Design review of an antibody Fv against tubulin-specific chaperone A

The target was tubulin-specific chaperone A from Endocarpon pusillum, possibly a single domain of it: MEDLQELYATAKDEFEMAAEETEKKTVYAPEDREAAREALKLLKDTYEKSLKLSSPQIAEEIRGRVSQRIRELDNANTALEESAMEG

The starting Fv, numbered sequentially along each chain, was: VH: QVQLVQSGGGVVQPRRSLRLSCAASGFTLNKDHMHWVRQAPGKGLEWVAVIGRGGGNTYYADSVKGRFTVSRDNSKNTLYLQMNSLRAEDTSVYYCARFLPAAQLRIGNDGDVNTWGQGTLVTVSS VL: QPVLTQPPSASGSPGQRVTISCSGSSSNIGSGDVNWYQQLPGTAPKLLIYSNNERPSGVPDRFSGSKSGTSASLAISGLQSEDEAVYYCAAQDNNPSQPEVFGGGTKLTVL

Predicted complex (target, then binder):
């Protein structure tokens, strides 16, 4: 659980930095968006492993605490990527 | 505490080379966009080069493109500027600098500010 | 040639208010944020204002910034003798040949 919280914090920080650079249209924006995608992928992969390796009770606790936050960040990252394609 | 300590520099003849170093402490160099900015004697600031965080993309001012190379050694937490084919107009104080995104500055961790090295003078004399 | 245009000098007496202008274009100030740097004689620049009007910790509230369109302004109220310095505006630019741009600097004299 603590590892997922740290990975979420990292993925959120990377997303926020990428969003700032993308909004400003800086030359750094594509690199920062890549870092945000990588952090989110690590978070999602670790979340899925945690569900598979945990007892049903622990997996339900993980799912209840974390799934909505991951879904929200995933949706935000998708929206950011779409906004960057507008140009 | 966040600090950039520069070394290298000096007097060189035209068409020669020089490498500047910029050692970082208090932060991990590869997590930030790292810049070189120069200032000719009695003149204003001129951006020179940047190495991006993550993949390490590089960008250069037209005045130095093809002659200067920015790089870093993450194991030594050190930024470098390799300056080849030096010209008299390259004479300047060279600063390395960390420019943080507004989101990081707004968080306000101690030492999370834009940081400049102390500067190093490069004189190219014929 | 600096990309951003600043007056080369400004002056004021102690206690007065001084403003320093900075003019850019749609590719820099118009699309992004403005920072201001203070450079005291013989020293490296120090960040004074970021994100147009925000102050880092340790910068007095008598320093303020603003931005409108493609222009920015630094205001210094309650002018003090230690404010004598060169002030630079800076912005990010979406040109990969010059992604960071500076003004030419304004030398502030305190009378």
């Amino acid at each position: 659980m603590e590892d997922l919280q740290e990975l979420y914090a990292t993925a959120k920080d990377e997303f926020e930095m990428a969003a700032e650079e993308t909004e400003k249209k800086t030359v750094y924006a594509p690199e920062d968006r890549e870092a945000a995608r990588e952090a989110l992928k690590l978070l999602k992969d670790t979340y899925e492993k945690s569900l598979k390796l945990s007892s049903p009770q622990i997996a339900e606790e993980i799912r209840g605490r974390v799934s909505q936050r991951i879904r929200e960040l995933d949706n935000a990252n998708t929206a950011l990527e779409e906004s960057a394609m507008e140009g | 505490q966040v600090q950039l300590v520069q070394s290298g520099g000096g007097v060189v003849q035209p068409r020669r080379s020089l490498r500047l170093s910029c050692a970082a402490s208090g932060f991990t160099l590869n997590k930030d966009h790292m810049h070189w900015v120069r200032q000719a004697p009695g003149k204003g600031l001129e951006w020179v080069a940047v190495i991006g965080r993550g993949g390490g993309n590089t960008y250069y001012a037209d005045s130095v493109k093809g002659r200067f190379t920015v790089s870093r050694d993450n194991s030594k937490n050190t930024l470098y500027l390799q300056m080849n084919s030096l010209r008299a107009e390259d004479t300047s104080v060279y600063y390395c600098a960390r420019f943080l995104p507004a989101a990081q500055l707004r968080i306000g961790n101690d030492g999370d500010v834009n940081t400049w090295g102390q500067g190093t003078l490069v004189t190219v004399s014929s | 040639q600096p990309v951003l245009t600043q007056p080369p000098s400004a002056s004021g007496s102690p206690g007065q208010r001084v403003t320093i202008s900075c003019s850019g274009s749609s590719s820099n100030i118009g699309s992004g944020d403005v920072n201001w740097y203070q450079q005291l004689p013989g020293t490296a620049p120090k960040l004074l204002i970021y994100s147009n009007n925000e102050r880092p910790s340790g910068v007095p509230d008598r320093f303020s910034g603003s931005k409108s369109g493609t222009s920015a302004s630094l205001a210094i109220s309650g002018l003090q003798s230690e404010d004598e310095a060169v002030y630079y505006c800076a912005a990010q630019d979406n040109n990969p040949s010059q992604p960071e741009v500076f003004g030419g600097g304004t030398k502030l004299t305190v009378l």

All structures and binding effects here came from prediction and scoring of the complexes, and none was measured.

The first mutant, heavy-chain R53F/G55P, scored about the same as the starting design, which remained the template. In CDR-H2, R53 had formed salt bridges with target E14 and D32, whereas the phenylalanine lay against target E14, M17 and A35. P55 made no lasting contact. Heavy-chain K31 and H33 picked up packing, and heavy-chain A103 lost its backbone hydrogen bond to target E20. The added packing may have offset the lost polar interactions.

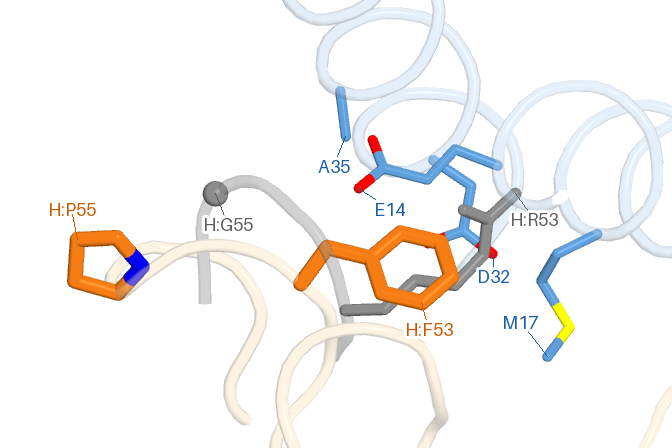
Heavy-chain R53F/G55P near target E14, M17, D32 and A35, with the old binder laid onto the new pose, old side chains in gray, new ones in orange and target residues in blue. Each close-up shows one of several predicted models, with close polar atoms joined by dashes; some don't hold up in repeat predictions, and the text doesn't count them.

Heavy-chain R53S with light-chain E100D was a predicted loss. The mutant could not be placed reliably on the target, so only the old contacts offered clues. Serine lacks both the charge and the bulk of R53, and aspartate may have been too short to keep the hydrogen bond from E100, in CDR-L3, to target Y28.

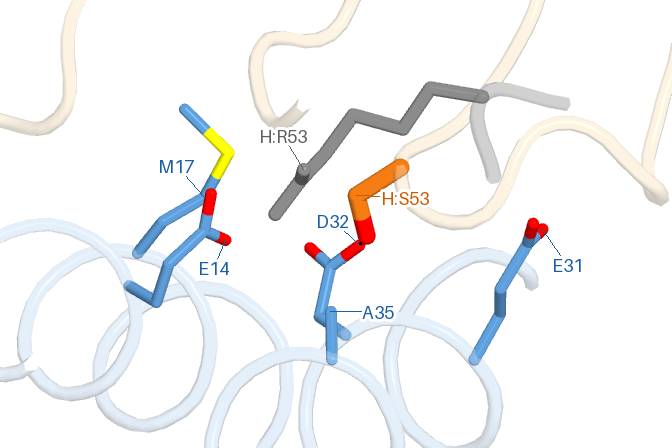
Heavy-chain R53S with target E14, M17, E31, D32 and A35.

The calculation disfavored heavy-chain H35F/R53F and left its binding mode uncertain. H35, in CDR-H1, had only grazed target Y28. Because R53F had been tolerated alongside G55P, suspicion fell on the larger ring at position 35, although the proline might instead have been compensating in the earlier mutant.

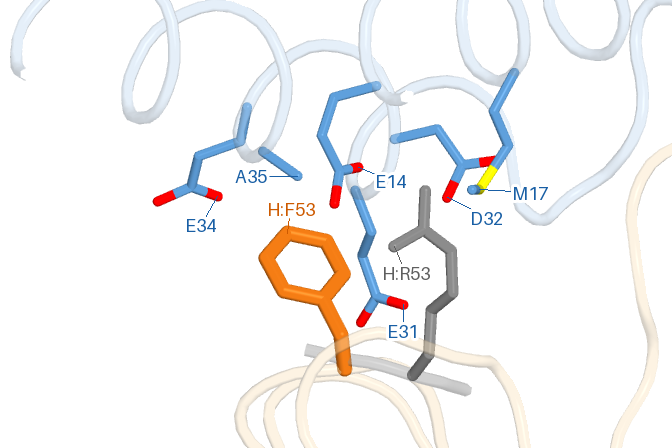
Heavy-chain R53F with target E14, M17, E31, D32 and A35.

Light-chain Q92F/P96G, both in CDR-L3, was inferior by the score and yielded no dependable complex. Q92 had rested on target T26, and P96 had brushed target V27. A phenyl ring may have fitted poorly against this target loop, or glycine may have loosened the CDR.

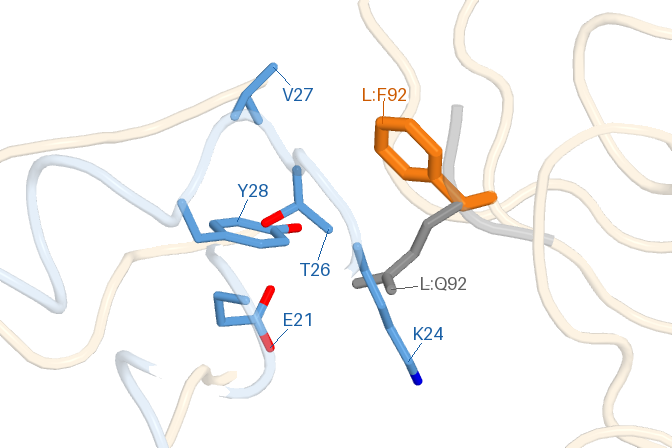
Light-chain Q92F with target E21, K24, T26, V27 and Y28.

Heavy-chain V50D with light-chain S31T was predicted to bind more weakly, with no well-defined pose. V50, in CDR-H2, had packed against target Y28, while S31, in CDR-L1, had hardly reached target K24. Burying a carboxylate beside the tyrosine, on an already acidic target, seemed the likelier cost.

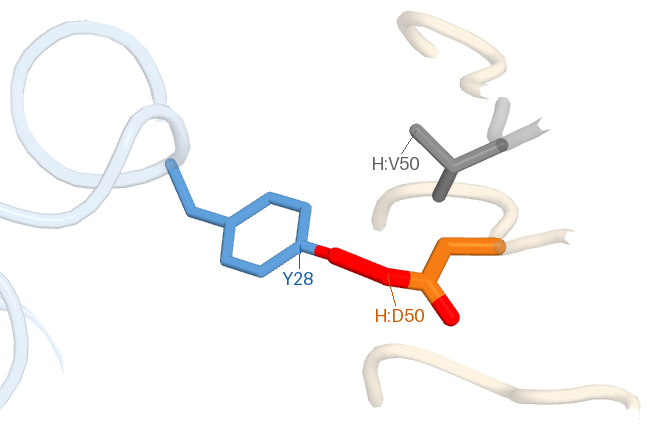
Heavy-chain V50D with target Y28.

Light-chain D33M/P96F was predicted to destabilize the complex, and its geometry was unresolved. D33, in CDR-L1, had lain against target K24 and formed a salt bridge with it. Methionine could not supply that charge pairing, though the bulky replacement for P96 might also have contributed.

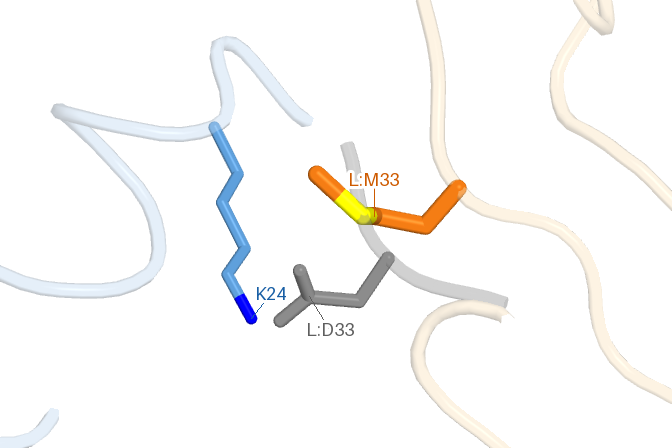
Light-chain D33M with target K24.

For heavy-chain N57A/Y59R, in CDR-H2, the result was a predicted loss without a trustworthy structure. N57 had been marginal to target E31, but Y59 had packed on target V27. Arginine matched the target's overall charge, yet it was probably a poor substitute for an aromatic ring against this nonpolar side chain.

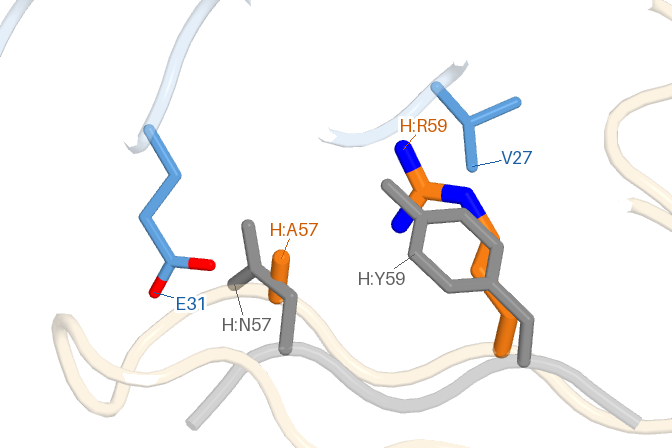
Heavy-chain N57A/Y59R with target V27 and E31.

Heavy-chain R53H with light-chain P96F scored below the template and did not settle into a clear pose. Histidine is shorter than arginine and mostly neutral, so it was unlikely to preserve the salt bridges to target E14 and D32. However, P96F had now appeared twice in disfavored mutants and was an equally plausible cause.

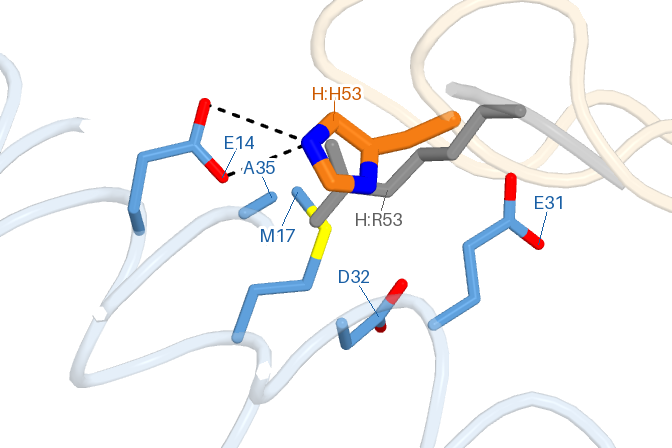
Heavy-chain R53H with target E14, M17, E31, D32 and A35.

Weaker binding was predicted for heavy-chain R53D/G55Y, whose placement was also in doubt. Aspartate put a negative charge where arginine had paired with target E14 and D32, presumably turning attraction into repulsion. The tyrosine added bulk where G55 had just skimmed target E31.

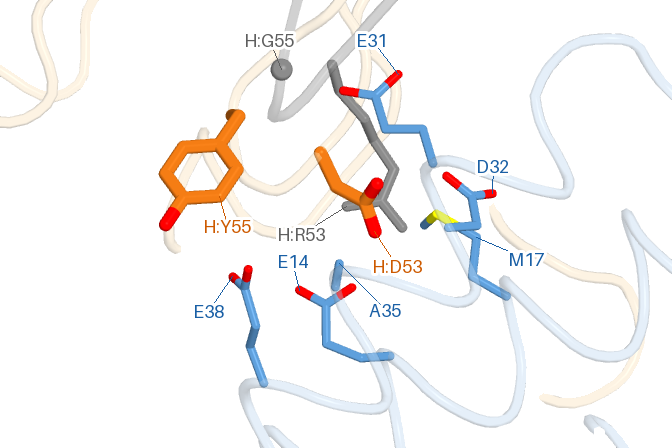
Heavy-chain R53D/G55Y with target E14, M17, E31, D32, A35 and E38.

Heavy-chain Y59L with light-chain D33E was disfavored by the calculation, despite the mild chemistry of both substitutions. No reliable model showed why. Leucine may have covered target V27 less well than the ring did, or the longer glutamate may have misaligned the salt bridge to target K24.

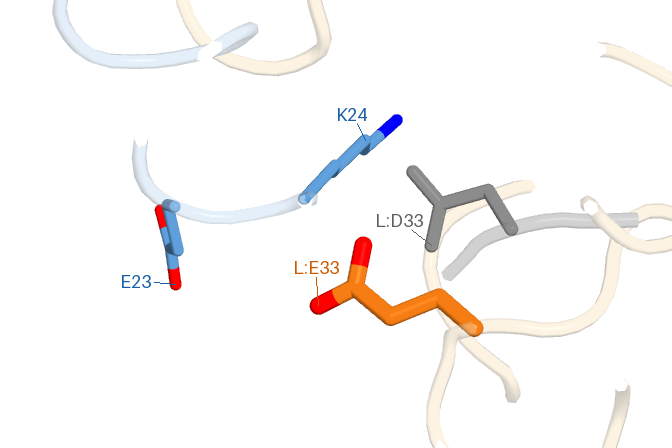
Light-chain D33E with target E23 and K24.

Heavy-chain Y59L with light-chain P99L was inferior by the score and gave no convincing arrangement. Y59 and the CDR-L3 residue P99 had both packed on target V27, so this mutant altered that contact from both chains at once. The outcome suggested that shape mattered there as well as hydrophobicity.

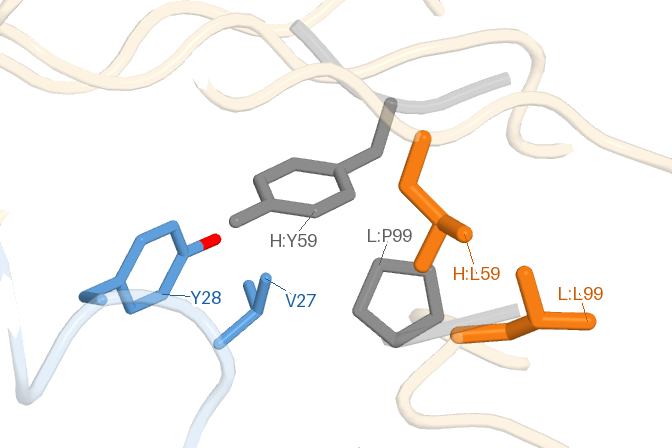
Light-chain P99L and heavy-chain Y59L with target V27 and Y28.

The heavy-chain pair R53N/Y59N was predicted to destabilize the complex, leaving the orientation of the Fv unclear. Small neutral amides replaced both the arginine that bridged target E14 and D32 and the ring that covered target V27. Either change could have accounted for the loss.

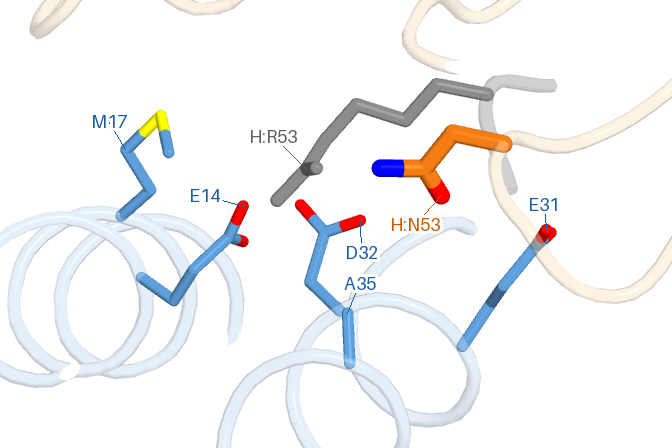
Heavy-chain R53N with target E14, M17, E31, D32 and A35.

Heavy-chain P101L/I107R, in CDR-H3, produced a large predicted gain and became the template. P101 had packed on target M17, and leucine extended that contact to target E20 and E21. I107 had made no consistent contact, whereas arginine formed a salt bridge with target D13. Heavy-chain H33 also gained a hydrogen bond to target E21, and heavy-chain Y59 bonded to the backbone of target V27 and packed on target Y28. Broader packing and a positive charge facing an acidic helix both plausibly helped, but their shares were not separated.

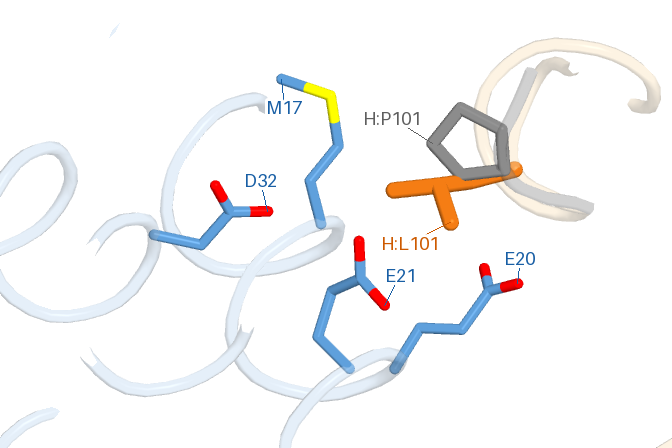
Heavy-chain P101L with target M17, E20, E21 and D32.

On that template, heavy-chain V50T with light-chain Q92E was predicted to bind more tightly, and both substitutions were carried forward. Threonine, close to valine in shape and uncharged, retained the packing on target Y28. E92 kept the contact with target T26 and added a salt bridge to target K24, which may have outweighed its proximity to the like charge of target E21. Heavy-chain H33 switched its hydrogen bond from target E21 to D32, while the heavy-chain G54 backbone bonded to target E31 and light-chain S31 to the target K24 backbone. Heavy-chain R53 lost its packing on target M17, and Y59 its bond to the target V27 backbone.

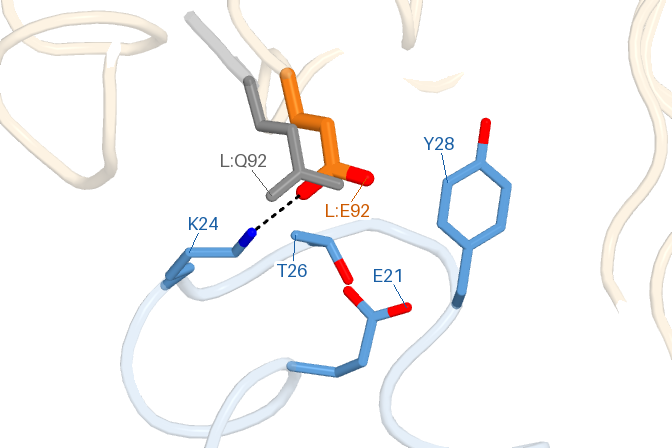
Light-chain Q92E with target E21, K24, T26 and Y28.

Heavy-chain H33Y/G54S was superior by the score and replaced the template in turn. In CDR-H1, H33 had packed on target Y28 and E31 and hydrogen-bonded to target D32. Tyrosine preserved all of this, added packing on D32 and reached the Y28 backbone with a hydrogen bond. S54 lost the glycine's backbone bond to target E31, but neighboring G55 formed one. Heavy-chain L101 shifted from target E20 toward Y28, heavy-chain T50 and Y59 came off Y28, and heavy-chain A103 met target M17. The longer, hydroxyl-bearing ring looked the likelier source of the gain, though it was never tested alone.

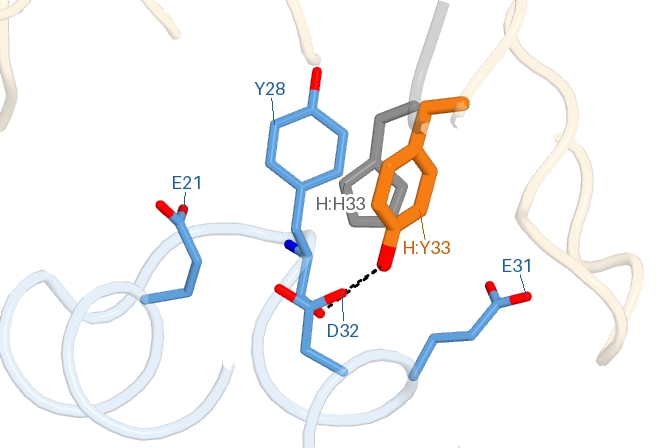
Heavy-chain H33Y with target E21, Y28, E31 and D32.

Heavy-chain Q104F with light-chain P99A brought a large predicted loss, and the template was kept. In CDR-H3, phenylalanine packed on target M17 just as glutamine had, while heavy-chain R107 lost its packing on target D13. Alanine made only glancing contact with target V27, where the proline had been well seated. Losing the proline's surface and rigidity may have hurt, but these modest contact changes did not fully explain the size of the drop.

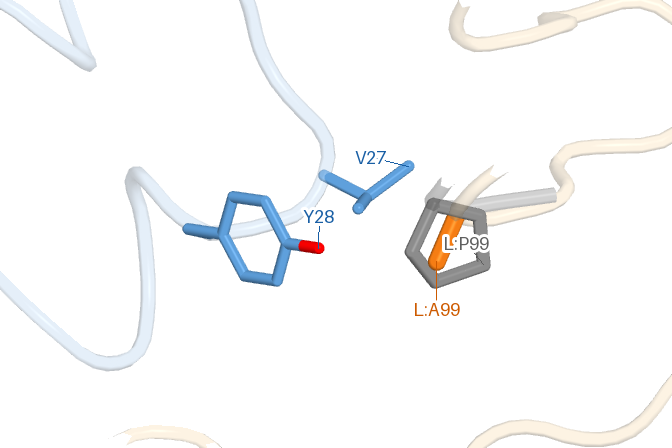
Light-chain P99A with target V27 and Y28.

Heavy-chain G55H with light-chain S31R was strongly disfavored by the calculation and was not retained. Histidine gave up the glycine's backbone bond to target E31, instead packing on target E31 and E34 and hydrogen-bonding to target E38. Arginine, replacing a barely engaged serine, bonded to the backbone of target K24 and K25 and packed on K25. Other contacts appeared too, but heavy-chain Y33 lost its bond to the target Y28 backbone, and heavy-chain L101 and A103 came off target Y28 and M17, respectively. New contacts at the rim may have come at the expense of the center, and arginine beside target lysines may have added repulsion.

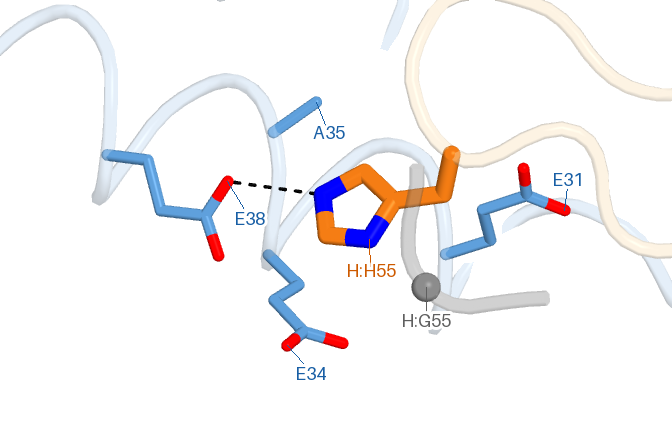
Heavy-chain G55H with target E31, E34, A35 and E38.

The best design combined heavy-chain H33Y/V50T/G54S/P101L/I107R with light-chain Q92E. It was far superior to the start by the score, and its interface was predicted with confidence: VH: QVQLVQSGGGVVQPRRSLRLSCAASGFTLNKDYMHWVRQAPGKGLEWVATIGRSGGNTYYADSVKGRFTVSRDNSKNTLYLQMNSLRAEDTSVYYCARFLLAAQLRRGNDGDVNTWGQGTLVTVSS VL: QPVLTQPPSASGSPGQRVTISCSGSSSNIGSGDVNWYQQLPGTAPKLLIYSNNERPSGVPDRFSGSKSGTSASLAISGLQSEDEAVYYCAAEDNNPSQPEVFGGGTKLTVL

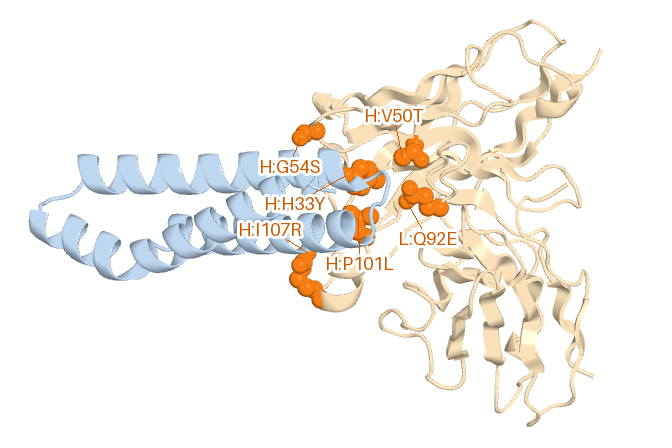
The whole final complex, with the target in pale blue, the binder in pale orange and the side chains that differ from the start as orange spheres.

Overall, the predictions favored positive charge against the target's acidic helices. In the final model, heavy-chain R53 paired with target E14 and D32, R106 with target E20, and R107 with target D13 and E16. Target K24 called for the opposite charge, supplied by light-chain D33. Light-chain E92 could also reach that lysine, although in the final model it packed on target T26 and V27 and bonded to the V27 backbone. Packing was carried by a tyrosine at heavy-chain 33 against target Y28, E31 and D32, a leucine at heavy-chain 101 against target E21 and Y28, heavy-chain A103 and Q104 against target M17, and light-chain P99 against target V27. Heavy-chain G55 and G56 offered backbone hydrogen bonds to target E31.

The calculations argued against aspartate at heavy-chain 50 or 53, small polar residues at heavy-chain 53, and large aromatic side chains at heavy-chain 55. They also disfavored every mutant that replaced heavy-chain Y59 or light-chain D33, P96 or P99. Because all substitutions were made in pairs, these preferences remained inferences about individual positions. They pointed toward matching local charge and preserving the fit around target M17, V27 and Y28 before adding contacts at the rim.